The target is a bacterial DUF2288 domain-containing protein, and the sequence used here may cover just one of its domains.

Target sequence: MPDLRAELIANLDESEWEWLIPHVKRDAVILVTPKLNLLDVGIAIAGDKISEVQQWIDQQLLAKPSTVQLGEWNANPNKRFSTLIIQPYVLIQEIPTTSE

Starting binder, a 125-residue nanobody: DVQLVESGGGLVQPGGSLRLSCAASGFTIRDYTMGWFRQAPGKEREFIGAIIRGSGKTLYADSEQGRFTISRDNSKNTLYLQMNSLRPEDTAVYYCAKQVVERRKGIVLSVKLYWGQGTLVTVSS

Predicted complex (target, then binder):
């Protein structure tokens, strides 16, 4: 368990939307609500915790980006996201614009 | 020259608090995801938490959430770990780490962690 968290920090990054577009095209992007911890979601997916992941999906805490969101982000390809790569998925989380 | 120098470790009584510092030189800490780890003798390094480059969003290991707080001071190029309610099992060498990601045309080529020398924290009565 602790080893998995150490390995996952090595896959944490901040990426521009432009870099995520190929992953959207292969249907691999998962949008994670700001209410959840990105590492916790990654650990659950990597650990095959099907029940917990399904509950998050049912509550709309994990979802594919909506058509509206994709339109907005495509118009601003420099928008940045926290990313966590858990093959075959790329988990993304919006970075708050008012981080001051 | 890239360097990470941890400081602020020492002997502290159970229930006490300690603030560790990680002074970075040779790079700007805001531009990299930074982490804190610890290693007790004979054990593997254990992740404590991370602060994401740019935004400064923080993420913590489950077991340490609520007692430890990561922050950075971009003007001093320094990363901090505030540790509260310390217990004997927190005794370890504490390390800060810099994440370096290499990309080419949006593809991640490598991800590496670079470590400081560590600072010893001993929690004992």
């Amino acid at each position: 368990m602790p080893d998995l968290r150490a390995e996952l920090i090595a896959n944490l990054d901040e990426s521009e939307w432009e870099w995520l577009i190929p992953h959207v095209k292969r249907d691999a992007v998962i949008l994670v609500t700001p209410k959840l911890n990105l590492l916790d979601v990654g650990i659950a997916i990597a650990g095959d915790k099907i029940s917990e992941v399904q509950q998050w999906i049912d509550q709309q805490l994990l979802a594919k980006p909506s058509t509206v969101q994709l339109g907005e982000w495509n118009a601003n390809p420099n928008k940045r996201f926290s990313t966590l790569i858990i093959q075959p998925y790329v988990l993304i989380q919006e970075i708050p614009t008012t981080s001051e | 020259d890239v360097q990470l120098v941890e400081s602020g470790g020492g002997l502290v009584q159970p229930g006490g608090s300690l603030r560790l510092s990680c002074a970075a030189s040779g790079f700007t800490i805001r531009d990299y995801t930074m982490g804190w780890f610890r290693q007790a003798p004979g054990k593997e390094r254990e992740f404590i938490g991370a602060i994401i480059r740019g935004s400064g969003k923080t993420l913590y290991a489950d077991s340490e959430q609520g007692r430890f707080t990561i922050s950075r001071d971009n003007s001093k190029n320094t990363l901090y770990l505030q540790m509260n309610s310390l217990r004997p099992e927190d005794t370890a060498v504490y390390y800060c780490a810099k994440q370096v990601v290499e990309r080419r045309k949006g593809i991640v080529l490598s991800v590496k962690l670079y470590w400081g020398q560590g600072t010893l924290v001993t929690v004992s009565s």

The site on the target runs from a helix (R5, A6, I9, A10, N11) into a strand (L12, D13, E14, S15), with W19, N37, L39, R80, S82 and I85 among the surrounding residues. Numbering is sequential along each chain and follows no antibody scheme.

Every structure and binding outcome described here is computed rather than measured. Each variant is built on the best design so far, called the template, and compared with it. Swaps always refer to binder residues.

## Variant 1

R53→N + V101→N versus the template: the predicted advantage goes to the template. The swaps remove a positive charge from CDR2 and put a polar amide in place of a hydrophobic side chain in CDR3. Neither this variant nor the starting design is placed reliably on the target, so contacts cannot explain the loss.

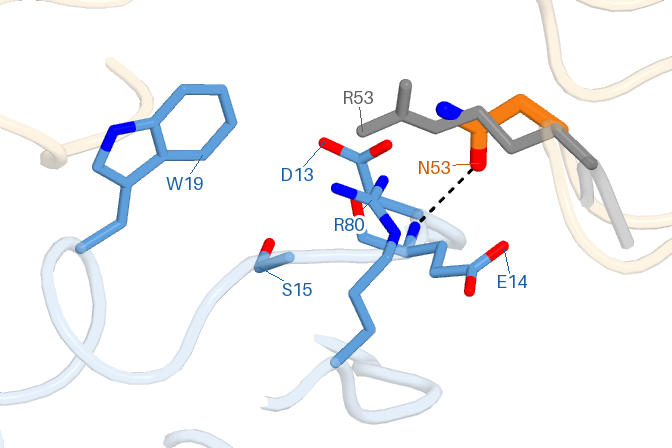
R53→N with target D13, E14 and R80, showing the old side chain in gray, the new one in orange and target residues in blue. Here and below, any dashes link polar atoms that lie close in one sampled model; the discussion ignores those that don't recur across predictions.

## Variant 2

Q99→E + V101→T, compared with the template, is predicted to reduce affinity. Both CDR3 swaps roughly preserve shape, one adding a negative charge and the other a hydroxyl. The binding geometry remains uncertain, and their effects cannot be separated.

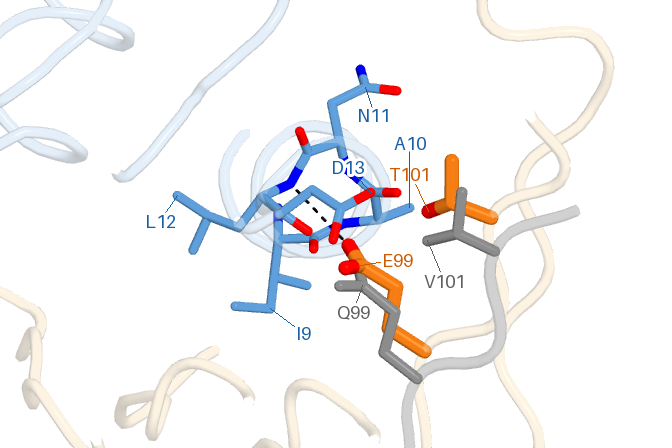
Q99→E + V101→T with target I9 through D13.

## Variant 3

If R103→V + V111→H is applied, binding is expected to go down. CDR3 gives up a long cationic side chain and gains a polar ring further along. With no dependable model of the complex, the cause stays open.

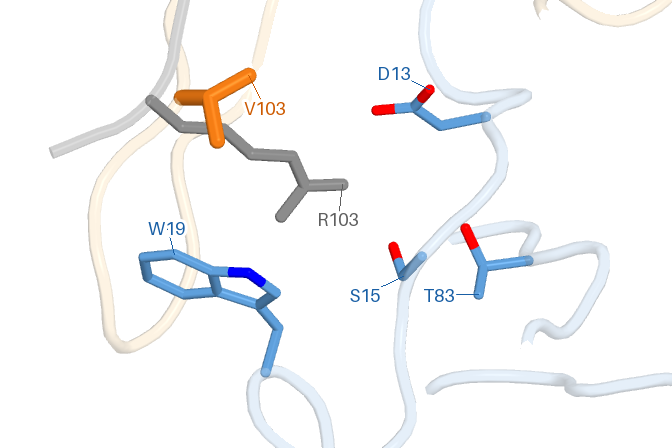
R103→V with target D13, S15, W19 and T83.

## Variant 4

For R53→E, the predicted verdict is a loss. This lone swap reverses a charge in CDR2. Arginine may suit a site containing acidic residues better than glutamate does, though there is no trustworthy pose to confirm it.

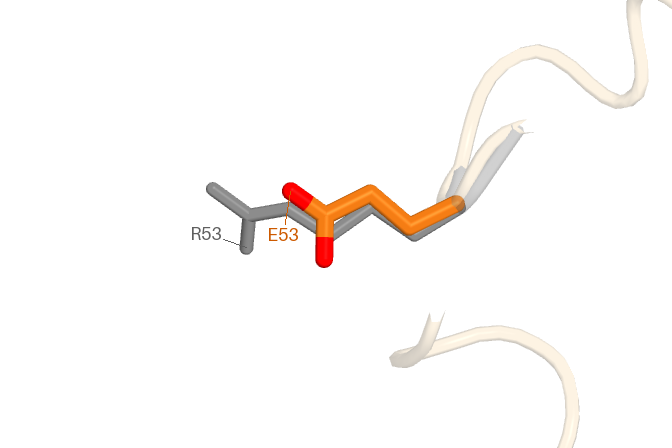
R53→E, with the old binder overlaid on the new pose and no target residue near enough to draw.

## Variant 5

S55→L weakens predicted affinity for the target. A small CDR2 side chain that can hydrogen bond becomes larger and purely hydrophobic. The binder's placement is too uncertain to tell whether size or polarity matters.

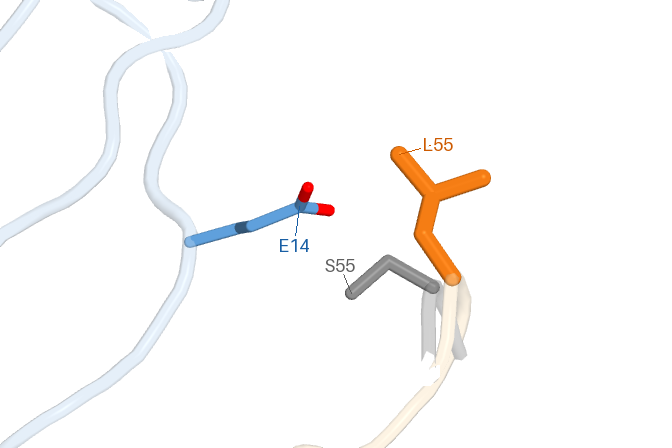
S55→L with target E14, the old binder overlaid on the new pose.

## Variant 6

K57→I + Q99→E makes the nanobody bind worse in the prediction. Removing a CDR2 lysine and adding a CDR3 glutamate both make it more negative. Q99→E has now appeared in two losing pairs, but neither isolates it or yields a reliable interface.

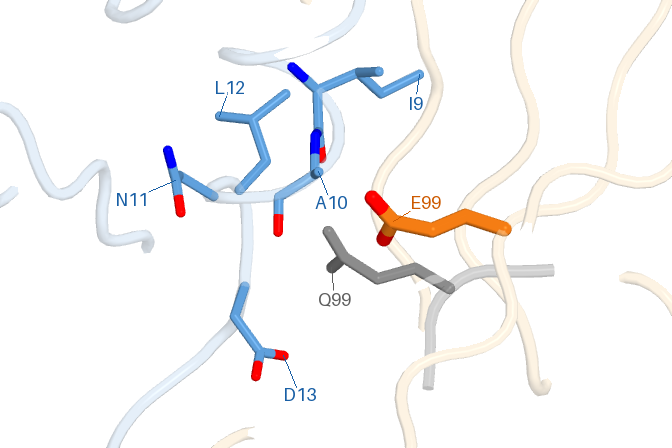
Q99→E with target I9 through D13.

## Variant 7

V101→I versus the template: computed binding favors the template. The swap adds just one carbon to this branched CDR3 side chain. The docking is again unresolved and gives no reason why valine does better.

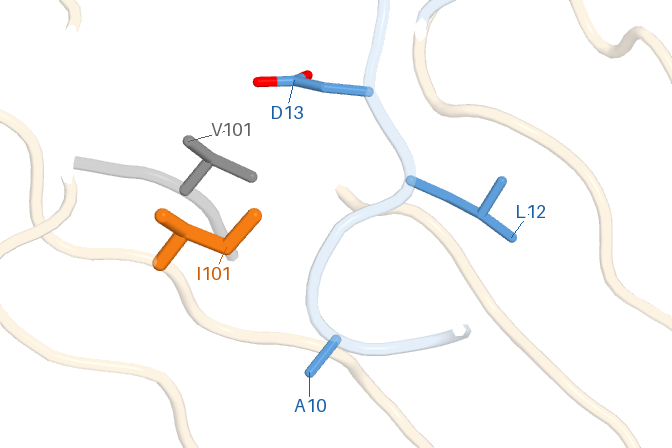
V101→I with target A10, L12 and D13.

## Variant 8

G54→Y + Q99→D is predicted to lower affinity relative to the template. A flexible CDR2 glycine becomes a bulky aromatic, while the CDR3 glutamine becomes shorter and acidic. There are no credible contacts to interpret, and the starting design remains the template.

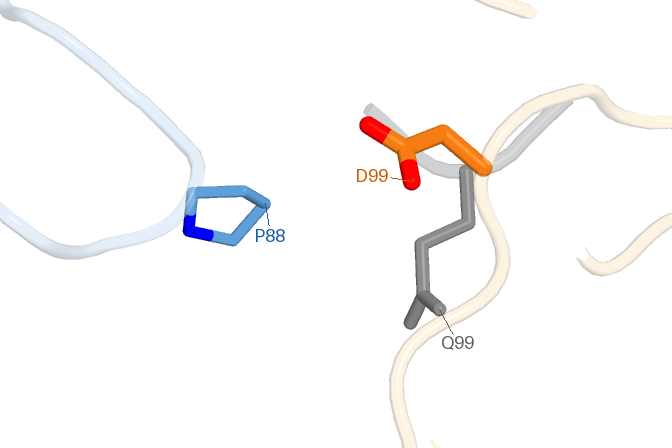
Q99→D with target P88, the old binder overlaid on the new pose.

## Variant 9

With L109→V + V111→G applied, predicted binding goes up sharply. The nanobody now takes a well-defined position on the target, and this variant becomes the template.

Neither new CDR3 residue contributes much contact: V109 has no consistent partner, and G111 only grazes target A10 and N11. The benefit may be indirect, perhaps through a loop shape that lets the rest of the binder settle. Neither swap can be credited alone.

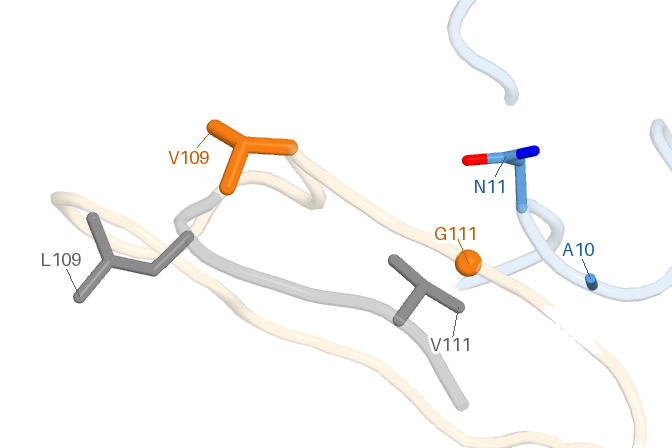
L109→V + V111→G with target A10 and N11.

## Variant 10

For L113→Y, the computed verdict is a large loss. In the template, this CDR3 leucine rests against A6 and A10 of the target helix. Tyrosine shifts to target I9 and A10 and hydrogen bonds to the I9 backbone, while binder G111 gains a backbone hydrogen bond to target N11.

Elsewhere, binder T33 in CDR1 loses its hydrogen bond to the target L12 backbone, and framework F37 and F47 come away from target A6 and R5, respectively. The larger ring probably fits poorly over the small alanines and displaces the binder, at a cost the new bonds do not repay.

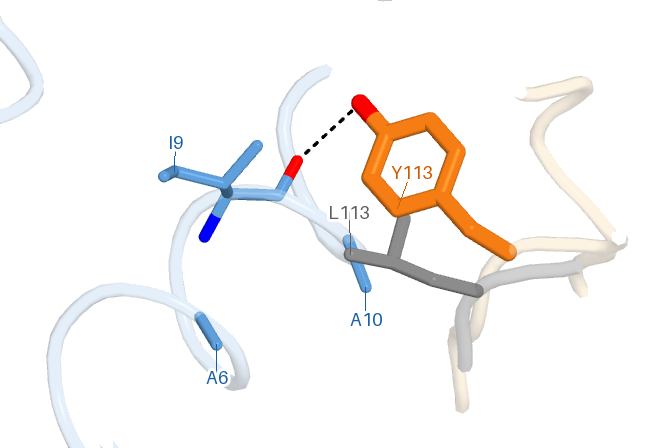
L113→Y with target A6, I9 and A10.

## Variant 11

G106→Y + K112→I weakens modelled affinity. In CDR3, position 106 trades a backbone hydrogen bond to target S15 for packing against target W19 and P22. Position 112 only brushes target A10 with either side chain, and binder G111 gains a backbone hydrogen bond to target N11. These contacts do not clearly account for the loss.

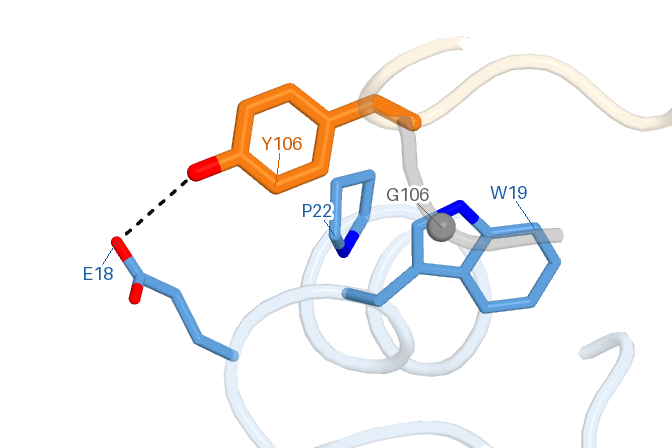
G106→Y with target E18, W19 and P22, the old binder overlaid on the new pose.

## Variant 12

V108→I is predicted to make the nanobody bind better. Both side chains at this CDR3 position lie against target N11 and D13, so the contact changes are elsewhere. Binder T33 now packs against target L12, and binder I107 against target W19. Binder L59 and K105 lose their packing with target N37 and W19, respectively, and binder G106 loses its backbone bond to target S15.

The extra carbon may reseat the loop in a way that favors hydrophobic contact. I108 is carried forward.

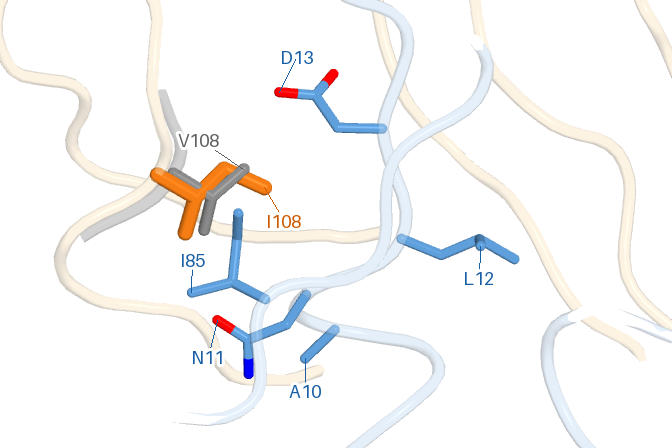
V108→I with target N11, D13 and I85.

## Variant 13

K57→V + K105→Q versus the template: the predicted advantage goes to the variant. In CDR2, K57 hydrogen bonds to target Q93, whereas V57 makes only glancing contact with target S82 and I95. In CDR3, position 105 skims target W19 both before and after.

The lost hydrogen bond may be worth little, since holding a flexible lysine in place has its own cost. The contacts do not show which swap helps, and both join the template.

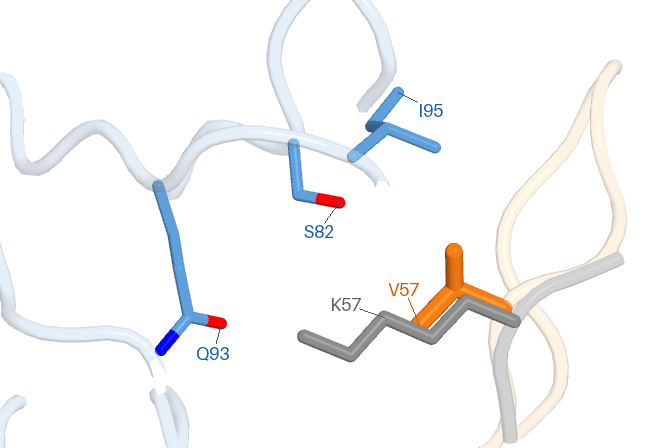
K57→V with target S82, Q93 and I95.

## Variant 14

G106→H, compared with the template, is predicted to leave affinity about the same. The CDR3 glycine lightly touches target D13, S15 and W19. Histidine packs against W19, but binder I107 loses its own contact with that ring, so one interaction seems to replace another. The template keeps G106.

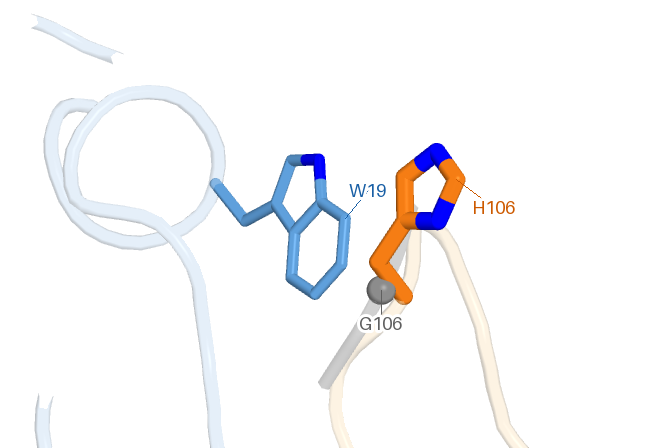
G106→H with target W19.

## Variant 15

If I52→M + S55→A is applied, binding is expected to fall. In CDR2, methionine keeps the isoleucine's packing with target L12 and D13 and also reaches target S82. Alanine keeps the backbone hydrogen bond to target E14 but loses the one made by the serine side chain.

A hydroxyl is a good partner for glutamate, and its removal is a plausible cause that also fits S55→L. The more flexible methionine could contribute too.

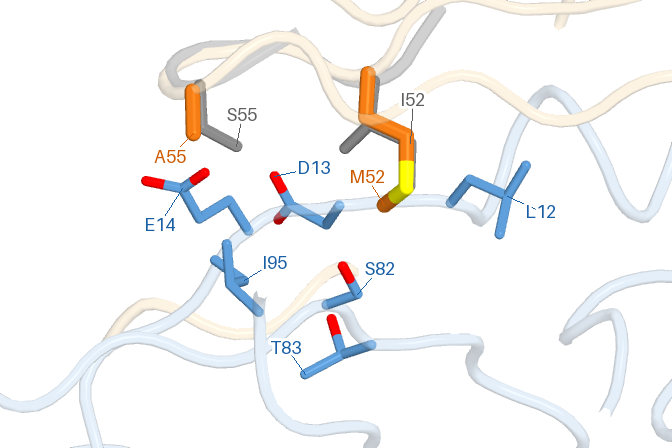
I52→M + S55→A with target L12, D13, E14 and S82.

## Variant 16

For I52→H + Q105→L, the predicted verdict is a heavy loss. H52 in CDR2 stays against target L12 but leaves D13 for S82, where it packs and hydrogen bonds. In CDR3, position 105 goes from skimming target W19 to a backbone hydrogen bond with target H23, and binder Q99 gains a bond to the target I9 backbone.

However, binder T33 and I107 lose the packing with target L12 and W19 that arrived with V108→I. A polar ring may be a poor neighbor for the target's leucine, although the swap at 105 could share the blame.

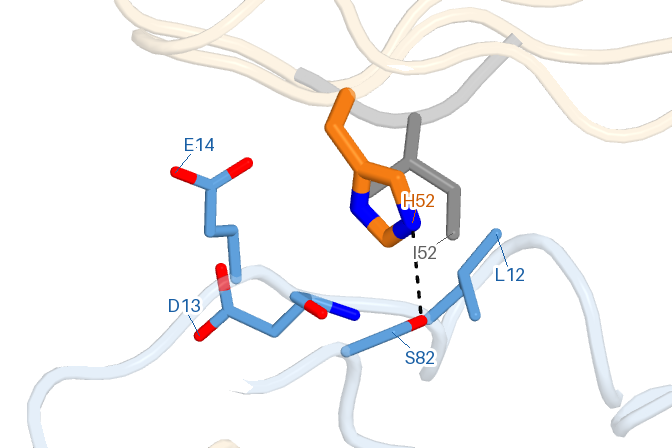
I52→H with target L12, D13, E14 and S82.

## Variant 17

I107→L + G111→Y leaves predicted affinity essentially as is. In CDR3, L107 keeps contact with target I85 and exchanges target W19 for L20 and H23. Y111 lies against target A10 and N11, which glycine hardly reaches. Binder L59 and Q105 pick up packing with target N37 and W19, and binder G106 regains its backbone bond to target S15.

The added contacts bring no net gain, so the template stands. Position 111 evidently can hold a large residue, at least alongside L107.

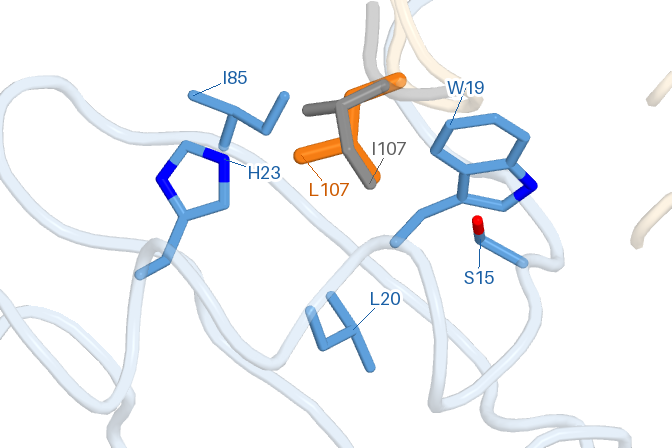
I107→L with target W19, L20, H23 and I85.

## Variant 18

G54→R + G111→Y makes the nanobody bind far worse in the model. In CDR2, G54 just grazes target E14, while arginine brings a positive charge close to target R80. Y111 again packs against target A10 and N11. Binder F37 and L113 gain packing with target I9, and binder F47 gains a backbone hydrogen bond to target D3. Meanwhile, binder I107 loses target W19 and I85, and binder I108 loses target N11.

Since variant 17 tolerates Y111, charge repulsion at 54 is the likelier cause, but neither swap is tested alone.

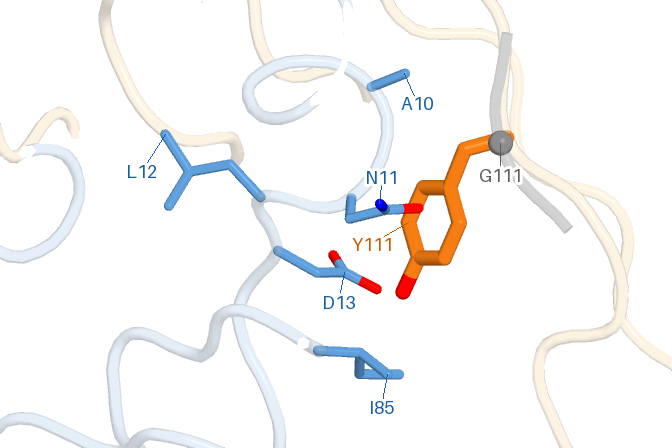
G111→Y with target A10 through D13 and I85.

## The best design and what the target favors

The best design is variant 13, which carries K57→V + K105→Q + V108→I + L109→V + V111→G. It is predicted to bind far better than the start, with a confidently modelled interface.

Final sequence: DVQLVESGGGLVQPGGSLRLSCAASGFTIRDYTMGWFRQAPGKEREFIGAIIRGSGVTLYADSEQGRFTISRDNSKNTLYLQMNSLRPEDTAVYYCAKQVVERRQGIIVSGKLYWGQGTLVTVSS

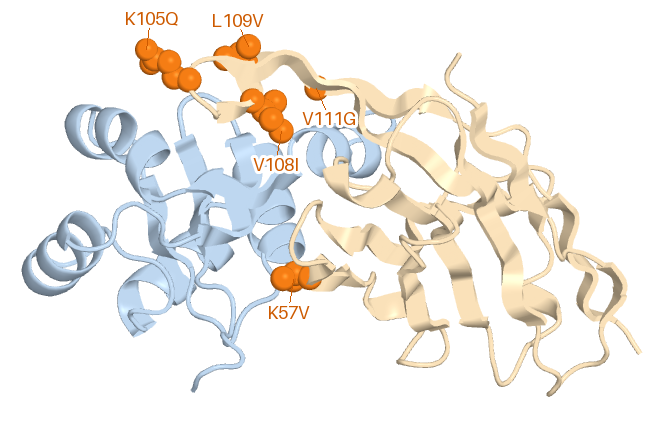
The final complex, with the target in pale blue, the binder in pale orange and side chains that differ from the start as orange spheres.

Along the target strand, the predictions favor polar partners backed by aliphatic packing. Binder R53 and R103 form salt bridges with target D13, and the binder's S55 hydroxyl bonds to target E14. Binder T33 and Q99 hydrogen bond to the target backbone at L12, with Q99 also reaching A10. Isoleucine suits binder position 52, against target L12 and D13, and position 108, against target N11 and D13.

Over the target helices, the models favor hydrophobic side chains. Binder L113 covers target A6 and A10, framework F37 and W115 meet A6, and framework F47 lies against target R5, I9 and L39. Binder I107 spans target W19 and I85. At the margins, the binder pairs V109 with G111 and V57 with Q105 are favored despite little direct contact.

The predictions argue against tyrosine at binder position 113, glutamate at 53, leucine at 55 and isoleucine at 101, the last three judged without a reliable pose. Paired swaps also cast doubt on histidine at 52, acids at 99 and a positive charge at 54 near target R80. Above all, they favor preserving the packing on the helix and strand, since several variants add hydrogen bonds while disturbing it and fare much worse.